# Edits to a minibinder against a RelB/DinJ family antitoxin

The starting design was a 94-residue minibinder whose chain began with a strand followed by helices, and it could not be placed on its target with any certainty. The target was a bacterial RelB/DinJ family antitoxin from a type II toxin-antitoxin system. All structures and binding effects described here were computed, not measured.

Target sequence: MGQMVEVALEIDVALKEQAEKVFAENGLTLEQATILFFEETVRLGKLPFELDEDLKQYIAEQPDTPASDSAGSVRA

Starting sequence: GVFTFKVPEKLLREALKALTAYLREEINSPDAAKLARIIASLMEIYAEAVDPEGGRRVIRLARRVKRDPSNKKLVLEFIDAAEEFLEEQEAADN

The two are predicted to dock like this:
């Protein structure tokens, strides 16, 4: 069955735009990158990236903002 | 801003299964509360979309987790309910 579920997440506009540019360099929309993230999460059974100490510190310093699955670690 | 995207139901279900298992493993991590809020938000969206009546308990627990995501007992209760609901949806597809 090809049912679709619509998901709406709050994301900082500047972060969204920066992420979109990085994905576009690889021929991906943000939506396509998000789907890929879900697919990789299923395949691995865990986050498809590691939370190292620098990333954990960065996440801890952010306001309590719901991030998209791919938003948190990419820096242009 | 709001990012809206469409996800195949089966893919979102399988991702939620993986993420709830991961949250259970990471329940004592300093990141657990942020993970719990995100996973609860996705689970509420999923359950509302596919079976809001059958998902009443997991939806209520997800809403509570979003308000109190550092409460480990509550988060574990939510994880149990989420896994049960996701298993029911998988069985209904078969």
């Amino acid at each position: 069955m090809g049912q679709m579920v619509e998901v709406a997440l709050e994301i900082d506009v500047a972060l969204k735009e920066q992420a979109e540019k990085v994905f576009a360099e690889n021929g991906l929309t943000l939506e396509q990158a998000t789907i890929l993230f879900f697919e990789e999460t299923v395949r691995l059974g865990k986050l498809p990236f590691e939370l190292d100490e620098d990333l954990k510190q960065y996440i801890a310093e952010q306001p309590d903002t719901p991030a998209s699955d791919s938003a948190g670690s990419v820096r242009a | 801003g709001v990012f809206t995207f469409k996800v195949p139901e089966k893919l979102l279900r399988e991702a939620l299964k993986a993420l709830t298992a991961y949250l259970r493993e990471e329940i004592n991590s300093p990141d657990a509360a942020k993970l719990a809020r995100i996973i609860a938000s996705l689970m509420e969206i999923y359950a509302e979309a596919v079976d809001p009546e059958g998902g009443r308990r997991v939806i209520r627990l997800a809403r509570r987790v979003k308000r109190d995501p550092s409460n480990k007992k509550l988060v574990l209760e939510f994880i149990d309910a989420a896994e049960e609901f996701l298993e029911e949806q998988e069985a209904a597809d078969n």

Each round applied edits to the template, the best design up to that point. Edits always refer to the binder, and target residues are identified as such.

## Round 1: P8V/L11F/L19K/I45M

P8V/L11F/L19K/I45M ranked lower than the starting design and was set aside. The edits spanned the strand (position 8), the first helix (11 and 19) and the second helix (45). Neither design had a reliable placement, so contacts could not explain the difference.

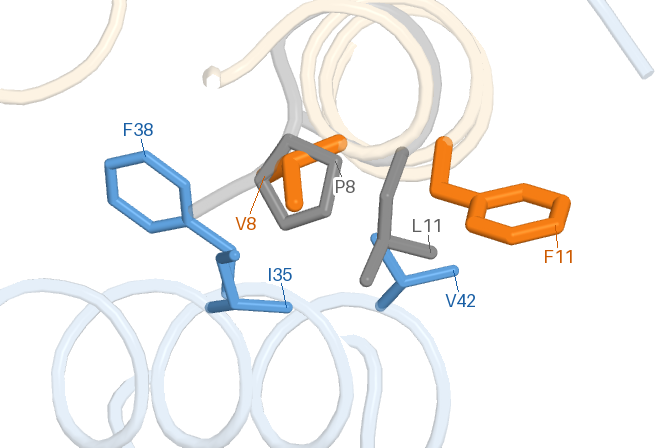
P8V and L11F near target I35, F38 and V42, with the old binder overlaid on the new pose, old side chains gray, new ones orange and target residues blue. Each close-up shows one of several predicted models, with close polar atoms joined by dashes; the text follows the consensus of the predictions, so the two can differ.

## Round 2: A49V

A49V left predicted affinity essentially unchanged. Valine added branched hydrophobic bulk to the second helix, but the binding mode remained unresolved, and the starting design stayed as the template.

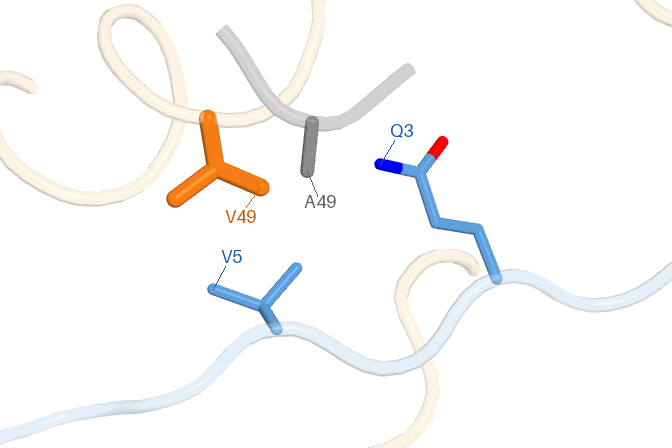
A49V beside target Q3 and V5.

## Round 3: A15Y

With A15Y, computed binding went up, and the variant became the template. The binder now took a defined position, with Y15 in its first helix lying against target F37, F38 and T41. The aromatic ring probably helped by covering this largely hydrophobic patch of target helix.

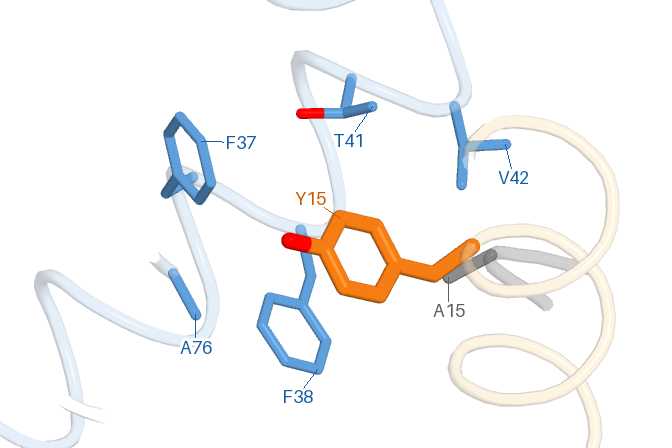
A15Y with target F37, F38, T41 and V42.

## Round 4: K6E/E9N/R37H/V50K

K6E/E9N/R37H/V50K ranked about level with the template and was not retained. In the strand, glutamate 6 reached target E6 as well as M4. N9 kept the backbone hydrogen bond to target Q3 and added another from its side chain. H37 and K50 only grazed the target, while binder I45 lost contact with target V7. These small changes may have offset one another.

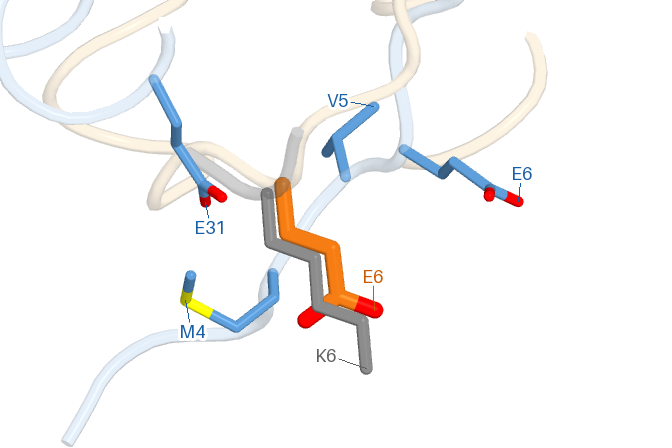
K6E near target M4, V5, E6 and E31.

## Round 5: R37P

Predicted affinity decreased with R37P, and the edit was dropped. R37 had only brushed target D64 and T65, and proline made no lasting contact. Elsewhere, the salt bridge to target K56 passed from binder E26 to D31, and contacts with target M4 and I59 were lost. Proline lacks the amide hydrogen that a helix uses, so it plausibly distorted the second helix.

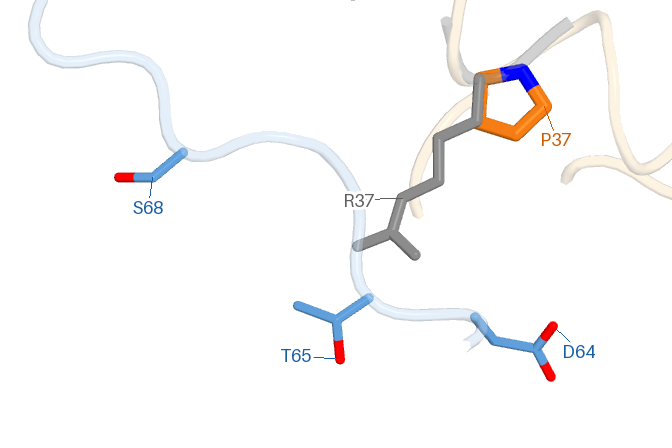
R37P beside target D64, T65 and S68.

## Round 6: K6R/L35M

K6R/L35M made no appreciable difference to computed binding, and the template stood. R6 kept the contact with target M4, adding one with target E6 and a backbone hydrogen bond to target E31. Position 35 in the second helix made no consistent contact as either residue. The added contacts brought no evident benefit.

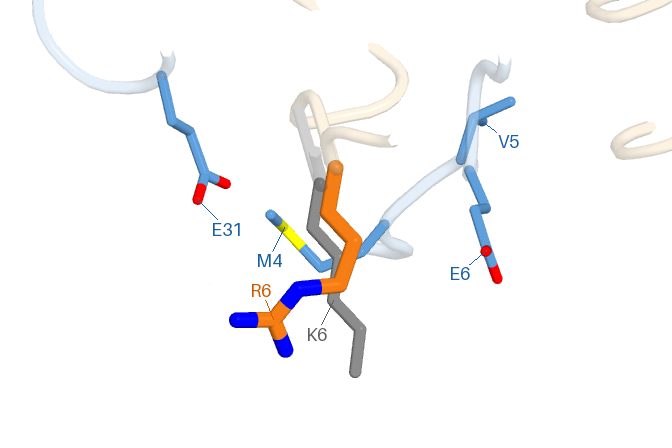
K6R with target M4, V5, E6 and E31.

## Round 7: Y15A/A18V/D31V

Y15A/A18V/D31V ranked far higher and became the template. Back at alanine, position 15 touched only target F38. V18, one helical turn along, rested against target T41, G45 and K46, where alanine had scarcely reached T41. V31 kept the aspartate's contacts with target K56 and I59, and binder L42 gained target L9.

The variant differed from the starting design only by its two valines, which together more than made up for the tyrosine. Better filling at 18 and a nonpolar neighbor for target I59 were both plausible reasons, but their shares were not separated.

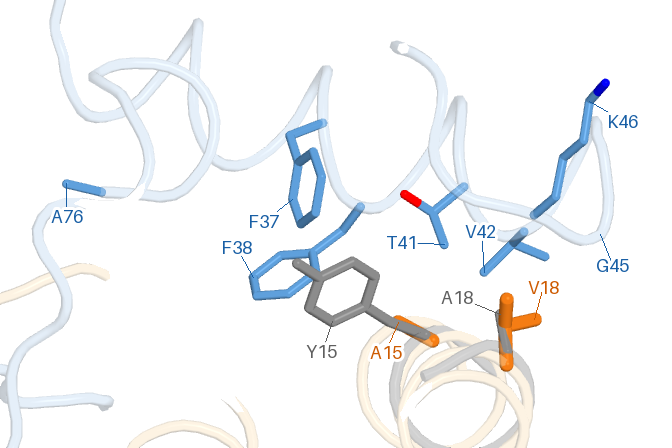
Y15A and A18V among target F37, F38, T41, G45 and K46.

## Round 8: G1S/L35M

Computed binding went down sharply with G1S/L35M, which was discarded. G1 had formed a backbone hydrogen bond with target I11, and L35 had been at the margin of the interface. The variant could no longer be placed reliably. Because L35M had been tolerated in round 6, suspicion fell on G1S, which may have crowded the end of the strand.

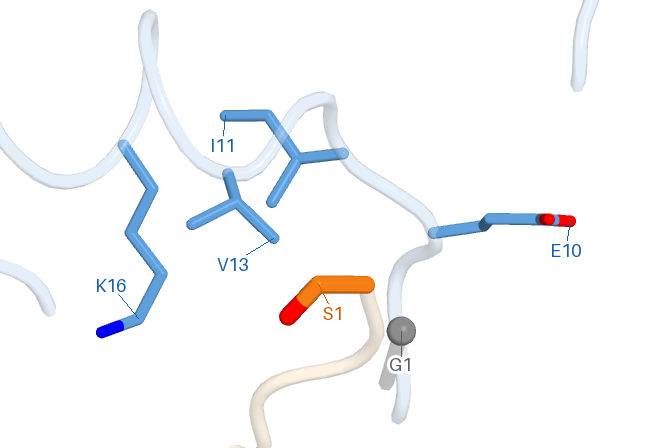
G1S near target E10, I11, V13 and K16.

## Round 9: E9A/I45A

E9A/I45A was superior by the score and was carried forward. A9 preserved the backbone hydrogen bond and packing with target Q3, and A45 still met target V7. Binder V7 and L12 gained contact with target F38 and binder A49 formed a backbone hydrogen bond to target Q3, although binder V7 lost its packing against target V5. The smaller side chains may have let the helices settle more closely, but neither edit was tested alone.

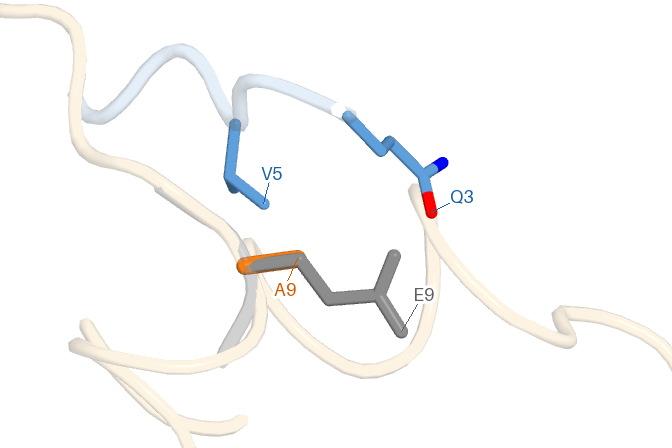
E9A beside target Q3 and V5.

## Round 10: G1S/K6R

G1S/K6R was expected to reduce affinity greatly and was rejected. The template's hydrogen bonds from G1 to target I11 and from K6 to target E31 could not be traced, because the placement became uncertain. K6R had been tolerated earlier, so this second steep drop involving G1S strengthened the case for glycine at the terminus.

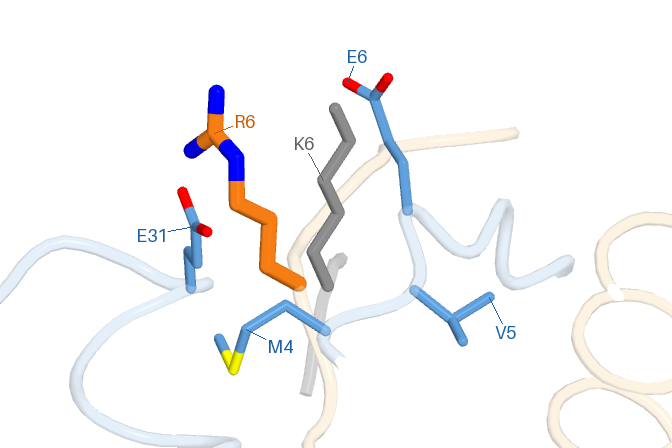
K6R alongside target M4, V5, E6 and E31.

## Round 11: E14I/V18E

E14I/V18E ranked far lower, leaving the template in place. I14 touched target V42 just as glutamate had. E18, however, kept only target G45, losing T41 and K46, and binder V7 lost target F38. The likelier cause was a charged group in a spot suited to compact nonpolar packing. No compensating salt bridge formed with target K46.

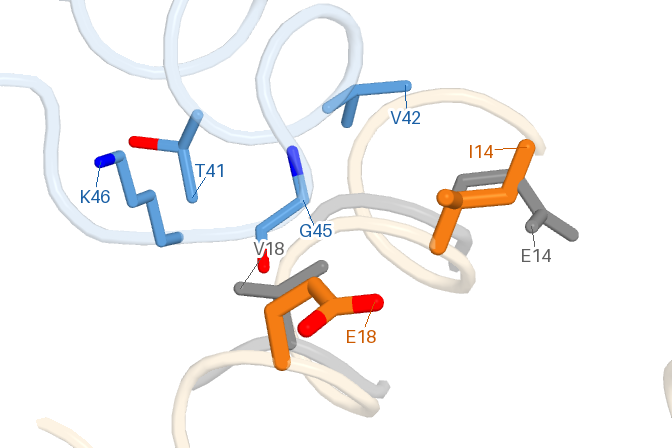
V18E and E14I with target T41, V42, G45 and K46.

## Round 12: T4I/K6R

Predicted affinity held about steady with T4I/K6R, and neither edit was taken up. Both strand positions kept their contact with target E6, while I4 added target A8 and R6 added target M4. As before, extra contact along this face of the strand seemed to matter little.

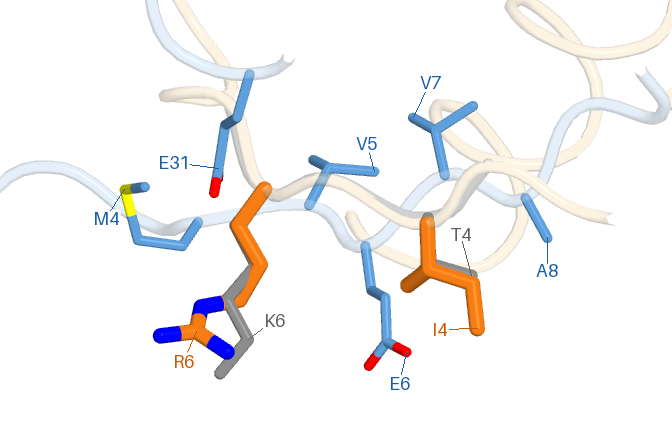
K6R and T4I near target M4, E6, A8 and E31.

## Round 13: T4K/F5I/S41V

T4K/F5I/S41V was comparable to the template by the score and did not replace it. K4 touched target A8 in place of E6. I5 kept the backbone pairing with target V7 and contacts with target E31 and T34, but traded packing against target V7, L9 and F38 for I35. V41 only skimmed the target strand. Position 5 apparently accepted a smaller hydrophobic residue, at least in this combination.

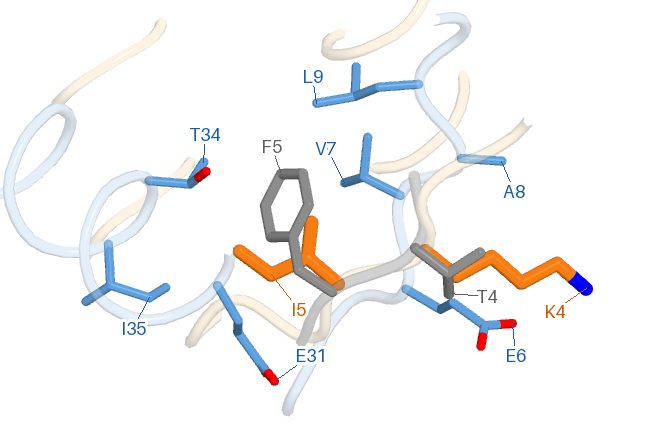
F5I and T4K among target V7, A8, L9, E31, T34 and I35.

## Round 14: P8T

P8T caused a large decrease in predicted affinity and was not kept. P8 had lain against target M4 where the binder's strand gave way to its first helix, and with threonine no dependable binding mode emerged. The proline ring probably fixed the geometry of this junction, helping strand and helix meet the target together.

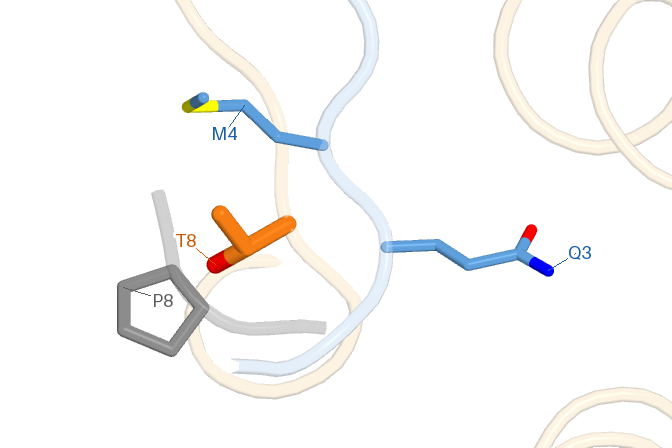
P8T beside target Q3 and M4.

## Round 15: F3R/L19I/V31F

F3R/L19I/V31F was far inferior by the score and was dropped. R3 kept the backbone bond to target L9 but gave up the phenylalanine's packing against target L30, E31 and T34. It formed a salt bridge with target E20 while approaching the like charge of target K16, and binder F5 lost packing with target V7 and F38. I19 remained peripheral, and F31 added target L51 and A60. Lost hydrophobic packing around position 3 was the most plausible cause, though it was not isolated.

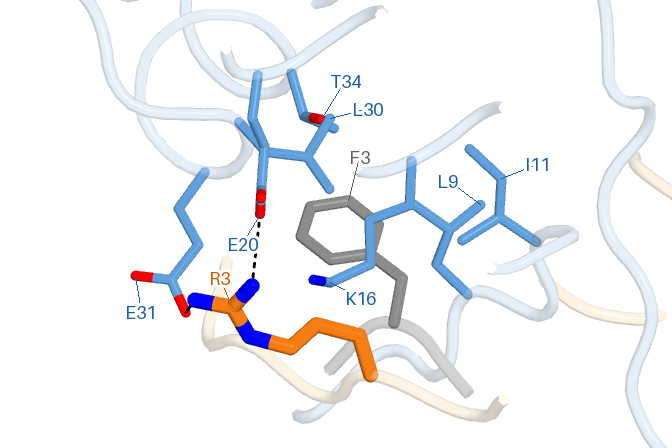
F3R with target L9, K16, E20, L30, E31 and T34.

## Round 16: G1F/F3W/P30N

With G1F/F3W/P30N, computed binding went down steeply, and the template was unchanged. G1 and F3 had paired with target I11 and L9, and loop residue P30 had touched target K56. The variant's position was too uncertain to assign contacts. Two larger side chains may have obstructed strand pairing, although the loop edit could also have contributed.

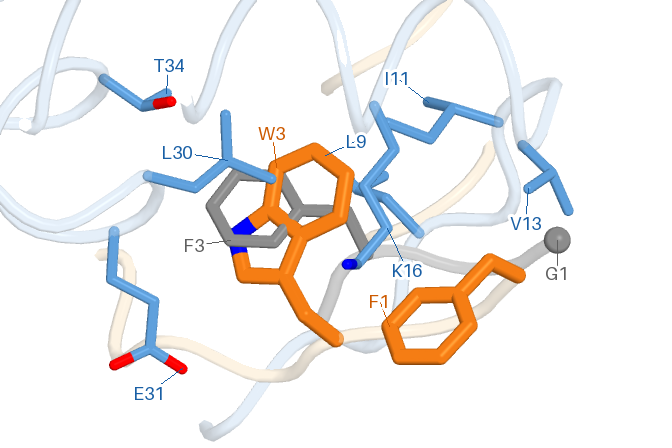
F3W and G1F near target L9, I11, L30 and T34.

## Round 17: A9Q/E14L/E26D/V31L

A9Q/E14L/E26D/V31L ranked much lower and was set aside. In the template, A9 met target Q3, E14 met target V42, E26 formed a salt bridge with target K56, and V31 lay against target K56 and I59. The shorter aspartate might have weakened that bridge, but with four edits and no trustworthy placement, the cause remained open.

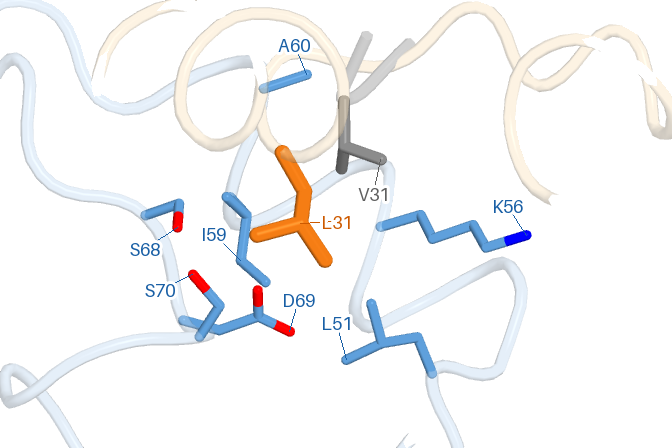
V31L, overlaid on the earlier design's pose, near target L51, K56, I59 and A60.

## Round 18: K6R/Y22T/P30L/L35M

Predicted affinity increased with K6R/Y22T/P30L/L35M, and all four edits were kept. R6 added target M4, while T22 in the first helix retained target L47 but lost L51. In the loop, L30 touched target Q57 in place of K56, which binder S29 now contacted. M35 settled against target D69, which leucine had only grazed. K6R/L35M had been neutral on an earlier template, suggesting a role for Y22T, P30L or the changed context.

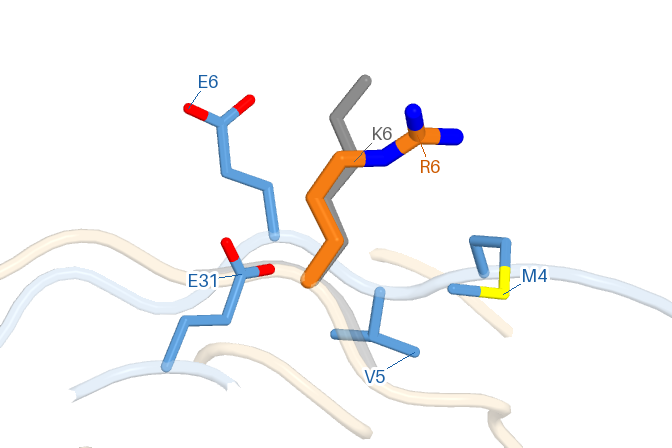
K6R shown with target M4, V5, E6 and E31.

## Final design: K6R/E9A/A18V/Y22T/P30L/D31V/L35M/I45A

The round 18 variant was the best overall. It ranked far higher than the starting design and had a confidently predicted interface.

Final sequence: GVFTFRVPAKLLREALKVLTATLREEINSLVAAKMARIIASLMEAYAEAVDPEGGRRVIRLARRVKRDPSNKKLVLEFIDAAEEFLEEQEAADN

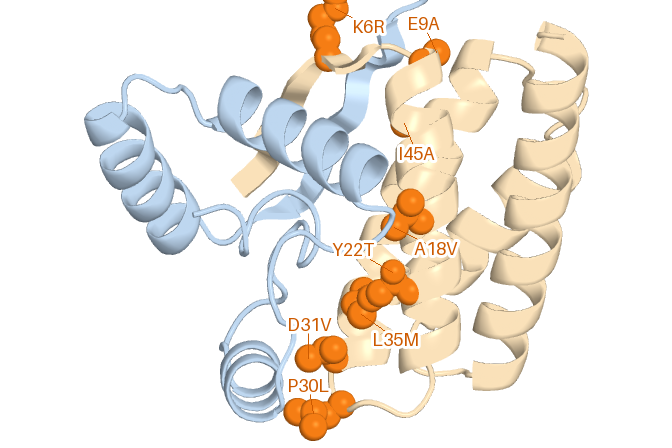
The whole final complex, with the target pale blue, the binder pale orange and side chains that differ from the start as orange spheres.

## What this target wants from a binder

The predictions favored a binder that paired with the target's strand, through backbone hydrogen bonds from positions 1, 3, 5, 7 and 9 to target I11, L9, V7, V5 and Q3. The preferred residues were glycine at 1, phenylalanine at 3, a hydrophobic side chain at 5 and proline at 8. Positions 4 and 6 tolerated varied chemistry.

They also favored nonpolar cover for target F38, supplied by binder F5, V7, L11, L12, A15 and L42, with a compact valine at 18 against target T41, G45 and K46. Alanines at 9 and 45 were favored as a pair. Farther along, binder E26 supplied a negative charge for target K56, V31 gave target I59 a nonpolar partner, and M35 and I38 met the target loop around D69.

The clearest edits to avoid were P8T and the helical proline of R37P, each tested alone. Combined edits also argued, less directly, against a side chain at position 1, charge or extra bulk at 3, and a negative charge at 18.